# Reading a minibinder interface on a CMP/dCMP-type deaminase

The surface covered by this binder belongs to a CMP/dCMP-type deaminase domain-containing protein. It combines a glycine-rich loop with neighboring loops and helices, where exposed backbone and hydrophobic side chains lie among charged groups.

Target sequence: MPNLTKVRYDINSPNGAVSACLRKKREVVRSRDDGGINGIGPYSCCSFVTYIRNGSETTDNVFGNSRIRIPFKVNGVDVANACAHGELTALWNAIADEPGIPTIVEMYIEMSPCEKCQAALNNLLKPGQEIFYSFDHPGEVEAWKDAAKHLCA

The binder is a helical miniprotein of 86 residues that meets the target with its first and third helices.

Starting binder sequence: MNLELMKEFQKFRKDLLEFADKFIAEAKNEKGRKEMEKLKKEYVKRLDELEKKLENNPGMSKKELFDDQDEILDRFMEDFLDVLNQ

All structures and binding outcomes here come from computational prediction, and none has been measured. Each trial mutates the reference, meaning the best design so far, and is judged against it. Mutations always refer to the binder.

## Trial 1: D74E

Binder Asp74, on helix 3, lies against target Tyr43 and forms a salt bridge with target Lys145. Lengthening it to glutamate is predicted to impair binding severely. The variant cannot be placed reliably on the target, so the cause is unclear, but keeping the charge is evidently not enough.

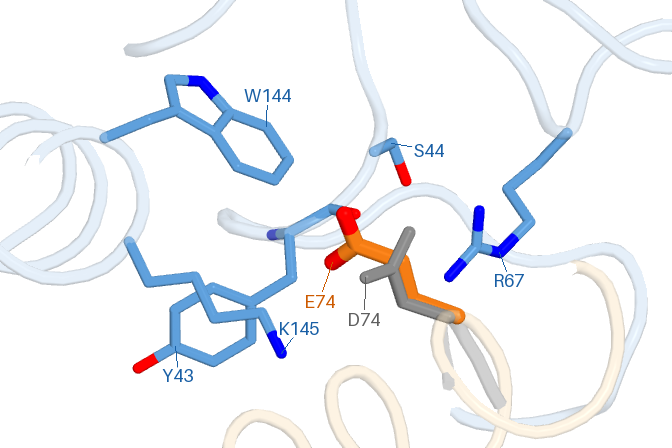
D74E overlaid on the reference pose, with the old side chain gray, the new one orange, and target Tyr43, Arg67 and Lys145 blue. Dashes in these pictures mark polar contacts in a single prediction; only those that persist from model to model count as bonds in the text.

## Trial 2: F66Y/L81Y

On binder helix 3, Phe66 covers the target loop from Arg32 to Gly35, while Leu81 has no consistent partner. With tyrosine at both positions, predicted affinity is lower. No dependable pose emerges, and either mutation could be responsible.

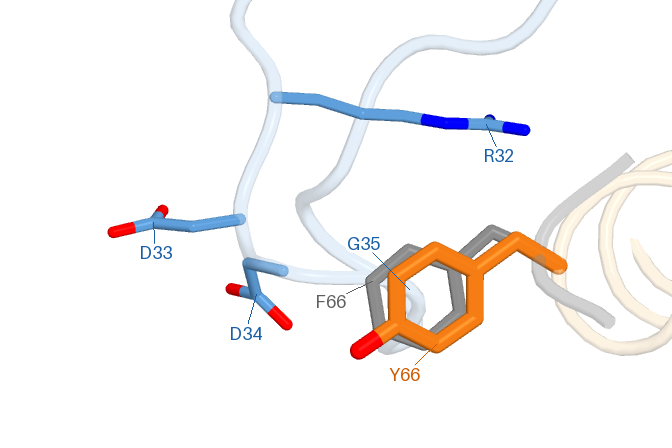
F66Y beside target Arg32, Asp33, Asp34 and Gly35.

## Trial 3: K22Y/D70I

Binder Lys22, on helix 1, rests on target Phe72. Binder Asp70, on helix 3, touches target Pro42 and pairs with target Arg67. The double mutation is computed to be strongly unfavorable, and its binding mode is uncertain. Removing the arginine's acidic partner is one plausible cost.

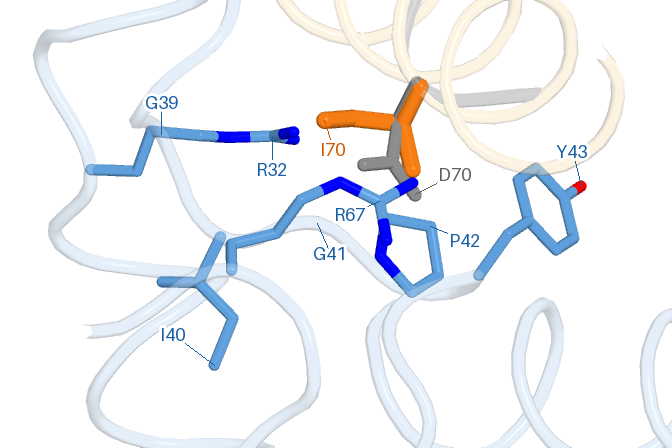
D70I overlaid on the reference pose, near target Arg32, Pro42 and Arg67.

## Trial 4: F19E/R75D

Phe19 of binder helix 1 contacts target Ile37 and Phe72. Arg75 of binder helix 3 pairs with target Glu142 but sits near the positive target Lys145. Making both acidic is predicted to improve binding, and this variant becomes the reference.

The binder shifts, pairing its Glu19 with target Arg69 and its Asp75 with target Lys145. Binder Phe23 and Glu26 also reach target Arg69, and binder Lys28 replaces Lys22 against target Phe72. Turning repulsion into attraction probably helps, although neither mutation is tested alone.

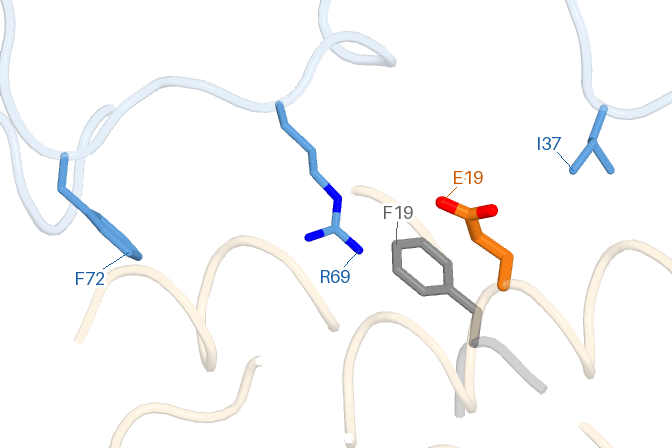
F19E with target Ile37, Arg69 and Phe72.

## Trial 5: E8R/D67T

In the new reference, Glu8 of binder helix 1 hydrogen-bonds to the backbone of target Gly35. Asp67 of binder helix 3 hydrogen-bonds to target Tyr43 and pairs with target Lys149. Predicted affinity is lower after these mutations. Binder Arg8 bonds to the backbone of target Asp33 instead, and binder Thr67 has no lasting contact. Either change could explain the decline.

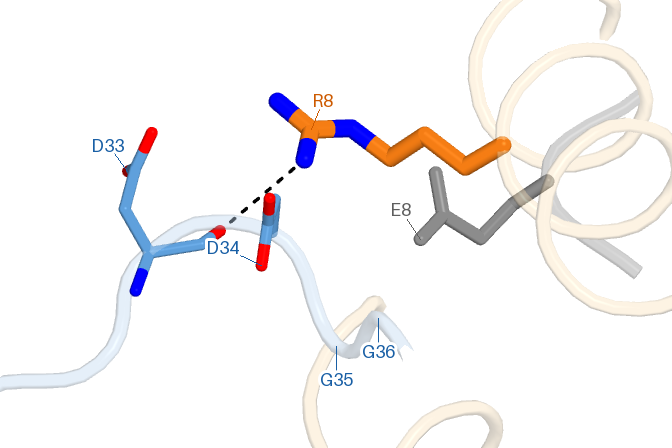
E8R along the target loop from Asp33 to Gly36.

## Trial 6: E8H/E19I

These mutations replace binder Glu8, bonded to target Gly35, and binder Glu19, paired with target Arg69. Together they are computed to be highly unfavorable. Binder His8 only grazes target Asp33, while binder Ile19 settles on target Ile37. The pose moves and binder Phe23 and Glu26 also leave target Arg69, suggesting that contacts around this arginine help position helix 1.

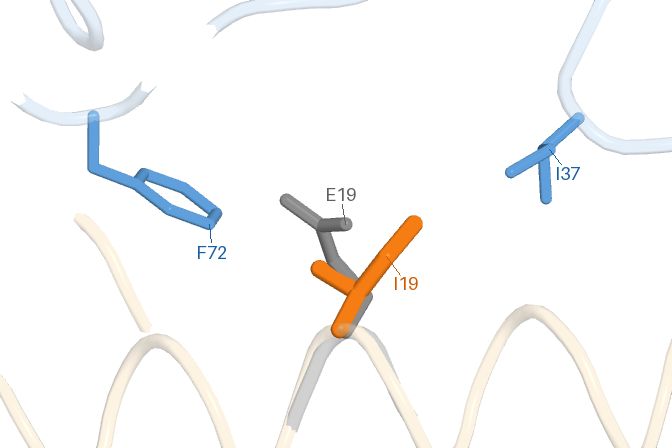
E19I near target Ile37 and Phe72, with the old binder overlaid on the new pose.

## Trial 7: F23Y/E71S

Binder Phe23 leans on target Arg69, while binder Glu71, on helix 3, contacts target Tyr43 and pairs with target Lys145. The combination is predicted to impair binding. Binder Tyr23 keeps its arginine contact, but Ser71 hardly reaches the target's Tyr43. Salt bridges lost at binder positions 71 and 19 may account for the result.

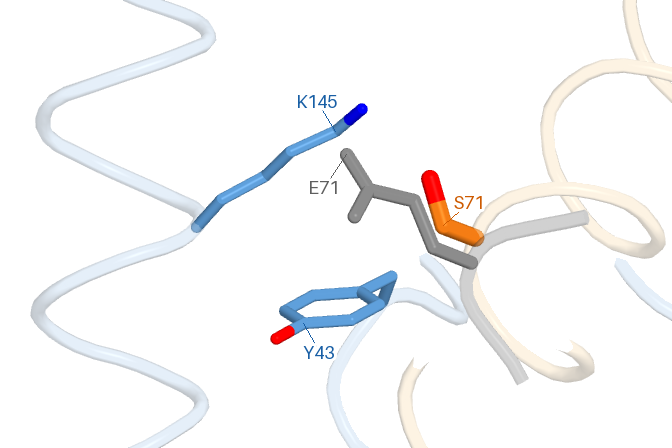
E71S beside target Tyr43 and Lys145.

## Trial 8: E8K

Here binder Glu8, with its hydrogen bond to target Gly35, changes alone. The charge reversal is computed to be unfavorable. Binder Lys8 merely brushes target Asp33, and binder Asp67 loses target Tyr43 and Lys149. Glutamate may help seat the binder, which would also fit the arginine and histidine variants.

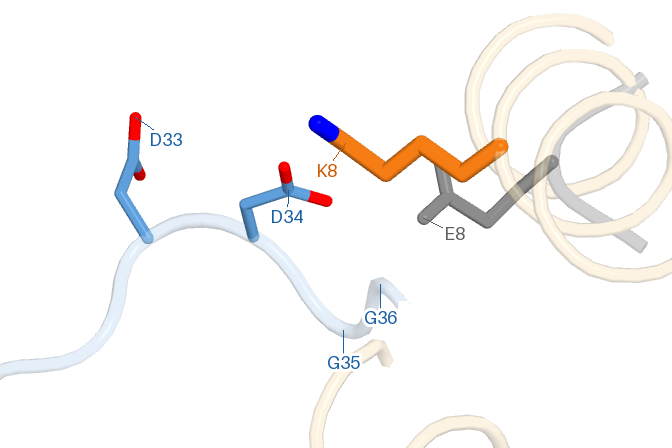
E8K next to target Asp33, Asp34, Gly35 and Gly36.

## Trial 9: F66T/D67W

Binder Phe66 lies over target Asp34 and Gly35, and its neighbor Asp67 engages target Tyr43 and Lys149. With threonine and tryptophan in their places, predicted affinity is higher, and both mutations are carried forward.

Binder Thr66 still touches target Gly35, while binder Trp67 spreads across target Pro42, Lys149 and Cys152. The broad ring plausibly buries enough surface to repay the lost polar bonds, though the threonine may contribute too.

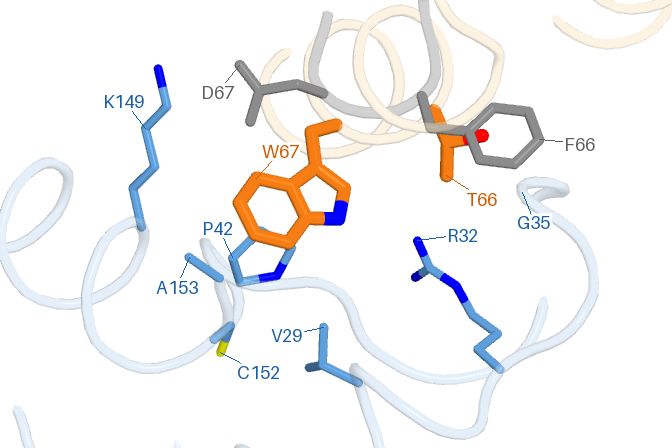
F66T/D67W with target Gly35, Pro42, Lys149 and Cys152.

## Trial 10: D70Y/L73F

Binder Asp70 now forms salt bridges with target Arg32 and Arg67. One turn along, binder Leu73 touches target Ile37 and Arg67. Predicted affinity is much lower with aromatics at both sites. Binder Phe73 keeps the same partners, and binder Tyr70 hydrogen-bonds to target Asp34 and Gly35. These bonds may be poor compensation for the salt bridges.

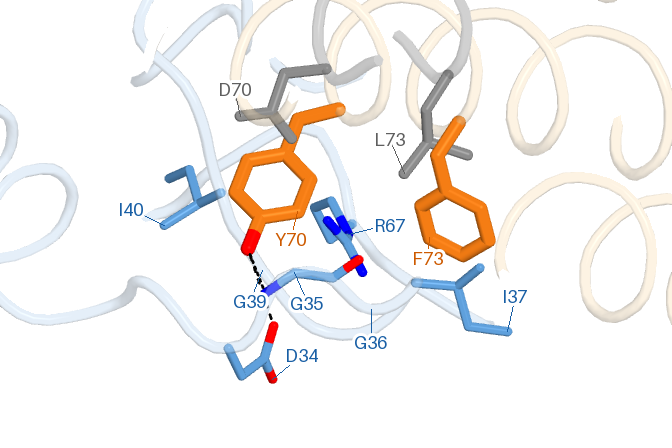
D70Y/L73F among target Asp34, Gly35, Ile37 and Arg67.

## Trial 11: D74L

In this reference, binder Asp74 touches target Tyr43, hydrogen-bonds to target Ser44 and pairs with target Arg67. Leucine is predicted to impair binding. It contacts target Tyr43, Trp144 and Lys145, apparently gaining too little from packing to offset the polar network it gives up.

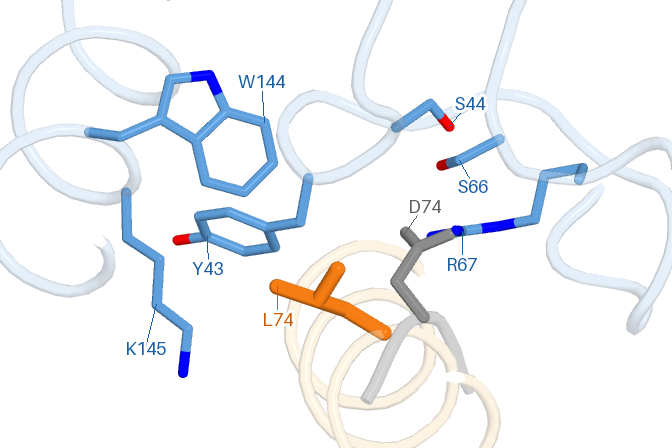
D74L with target Tyr43, Ser44, Arg67, Trp144 and Lys145.

## Trial 12: W67F

Binder Trp67 sits against target Pro42, Lys149 and Cys152. Phenylalanine leaves predicted affinity about the same, so the reference keeps tryptophan. The smaller ring reaches the same residues plus target Ala153, suggesting that either aromatic covers this patch adequately.

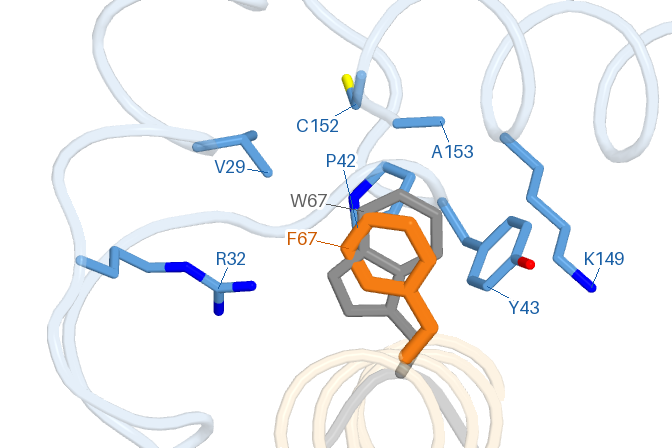
W67F near target Pro42, Lys149, Cys152 and Ala153.

## Trial 13: D70P/N85H

Binder Asp70 bridges target Arg32 and Arg67, while binder Asn85, at the end of helix 3, hydrogen-bonds with target Asn81 and Lys116. This pair of mutations is computed to be very unfavorable. There is no trustworthy pose to inspect, but proline removes the charge and, lacking a backbone NH, may also distort the helix.

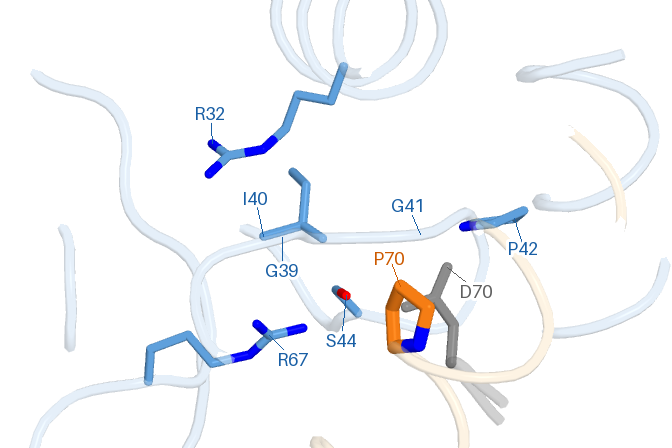
D70P beside target Arg32, Gly41, Pro42 and Arg67.

## Trial 14: D82S

Asp82, late in binder helix 3, makes only glancing contact with target His85. Serine is computed to be roughly neutral and is not retained. It has no regular partner, as expected of a position at the edge of the interface.

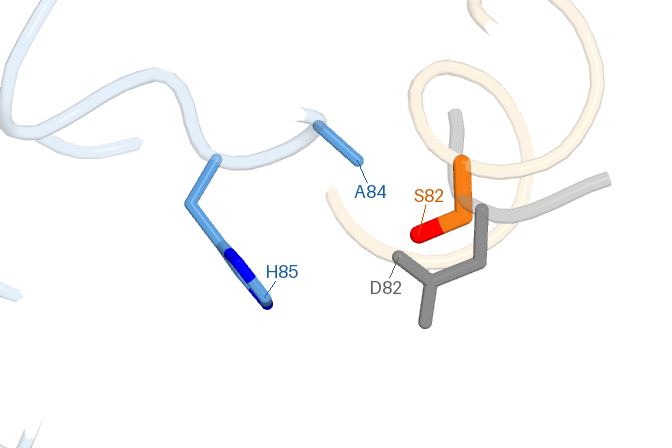
D82S near target Ala84 and His85.

## Trial 15: D70S/L81E

Binder Asp70 pairs with target Arg32 and Arg67, and binder Leu81 now rests on target Arg69 and Ala84. Replacing both is predicted to impair binding greatly. Binder Ser70 manages only a hydrogen bond to target Arg67, while binder Glu81 gains a salt bridge to target Arg69. Losing aspartate is the likelier cause, given the other trials at position 70, but none isolates it.

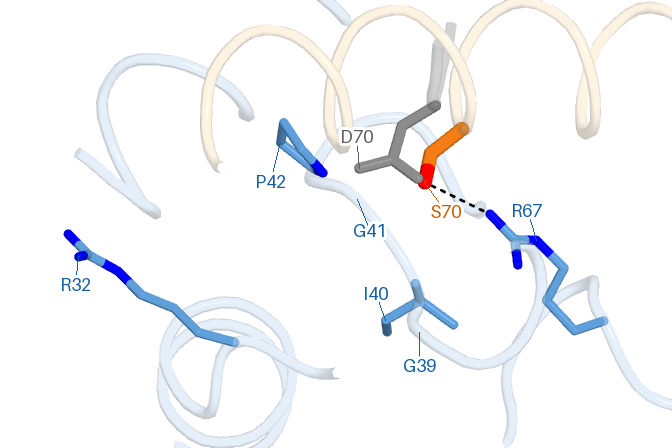
D70S with target Arg32, Gly41, Pro42 and Arg67.

## Trial 16: E71K

Binder Glu71 touches target Tyr43 and pairs with target Lys145, but also lies near the negative target Glu142. With lysine here, predicted affinity is lower. The tyrosine contact survives and the salt bridge does not. As in the serine variant, attraction to target Lys145 seems worth more than relief from the nearby acid.

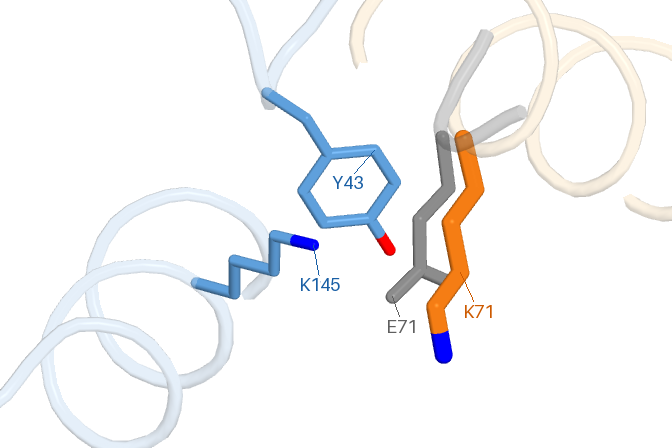
E71K next to target Tyr43 and Lys145.

## Trial 17: Q86H

Gln86, the binder's C-terminal residue, just skims target Lys116. Predicted affinity is essentially unchanged with histidine, and the reference stands. The ring makes fuller contact with that lysine, but extra contact at a presumably mobile chain end appears to count for little.

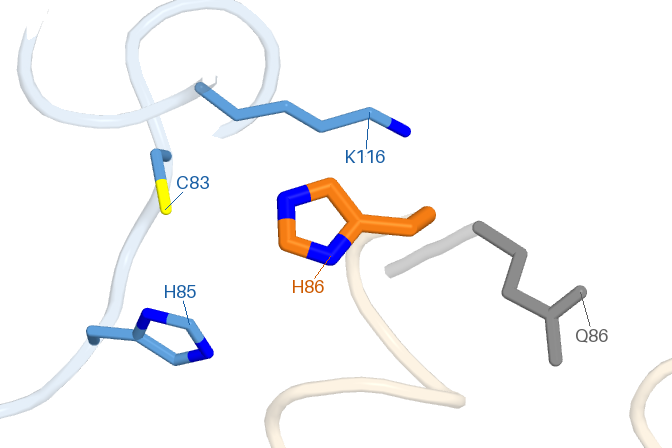
Q86H near target Cys83, His85 and Lys116.

## Trial 18: K63V

Lys63, early in binder helix 3, has marginal contact with target Ala153. Valine is computed to be unfavorable. It finds no stable partner, and binder Met77 loses touch with target Arg69. The contacts do not readily explain the result; valine's weaker helix propensity may play a part.

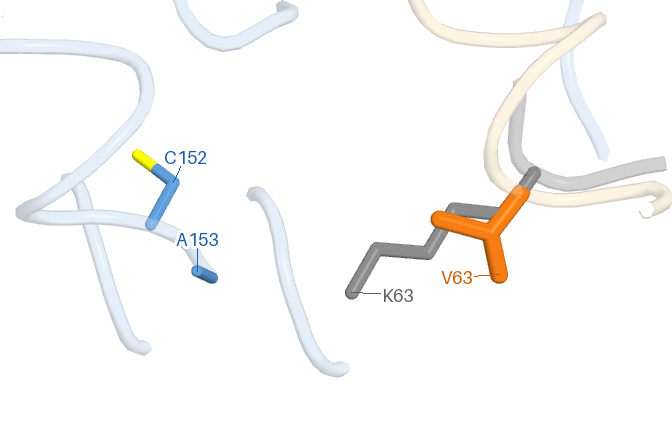
K63V beside target Cys152 and Ala153.

## Trial 19: D74F

Binder Asp74 lies against target Tyr43 and holds polar bonds to target Ser44 and Arg67. Phenylalanine is predicted to improve binding greatly, and this variant becomes the reference.

The ring nestles among target Tyr43, Met111, Val141, Trp144 and Lys145. Elsewhere, binder Lys62 pairs with target Asp33, while binder Asp70 loses its salt bridges. Leucine at position 74 does not reach target Met111 or Val141, and glutamate is charged, so the gain probably comes from filling a largely hydrophobic pocket more completely.

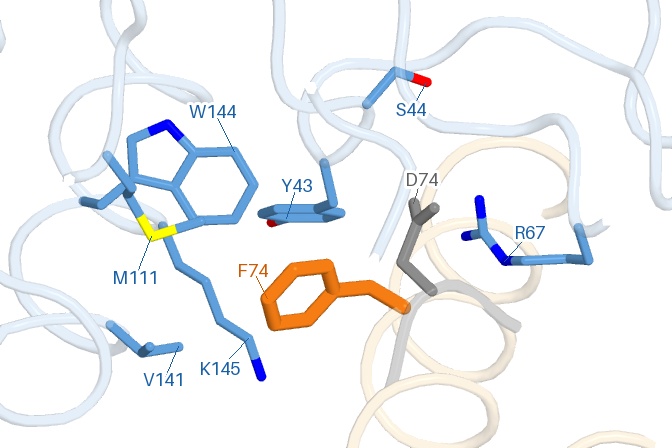
D74F among target Tyr43, Met111, Val141, Trp144 and Lys145.

## The resulting design

The best design overall carries F19E/F66T/D67W/D74F/R75D. Its predicted affinity is much higher than that of the start, and its interface is modelled with confidence.

Final binder sequence: MNLELMKEFQKFRKDLLEEADKFIAEAKNEKGRKEMEKLKKEYVKRLDELEKKLENNPGMSKKELTWDQDEILFDFMEDFLDVLNQ

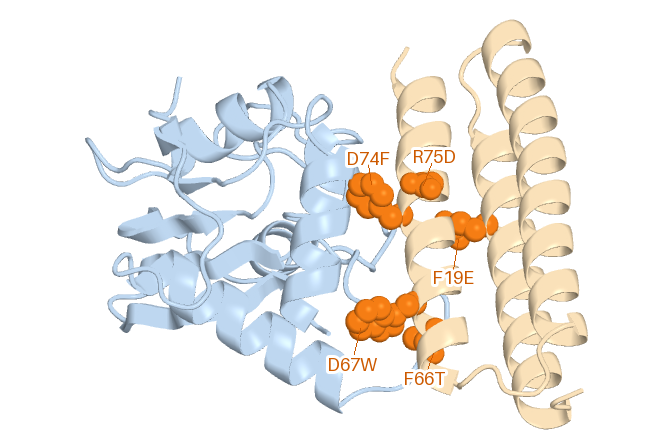
The whole final complex, with the target pale blue, the binder pale orange and side chains that differ from the start as orange spheres.

## What this target wants from a binder

The predictions favor an interface carried by binder helix 3, with aromatic side chains at positions 74 and 67. The clearest evidence is for phenylalanine at 74, reaching toward target Met111 and Val141. At 67, tryptophan and phenylalanine serve about equally against target Pro42 and Cys152, both in the company of binder Thr66.

Around these rings, the predictions favor acids. Binder Glu71 and Asp75 complement target Lys145. Binder Asp70 is worth keeping, although its replacements all come with a second mutation and its final contacts are to target Gly41 and Tyr43 rather than to arginines. On helix 1, binder Phe12 and Asp15 cover target Ile37, and binder Phe23 and Glu26 engage target Arg69. Glutamates at binder positions 8 and 19 accompany the better designs, though neither is among the final contacts.

The predictions argue against lysine at binder positions 8 and 71, valine at 63, and probably proline within helix 3. At 74 they disfavor both glutamate and leucine: giving up the aspartate's polar bonds appears to pay only when the replacement is large and nonpolar enough to fill the pocket.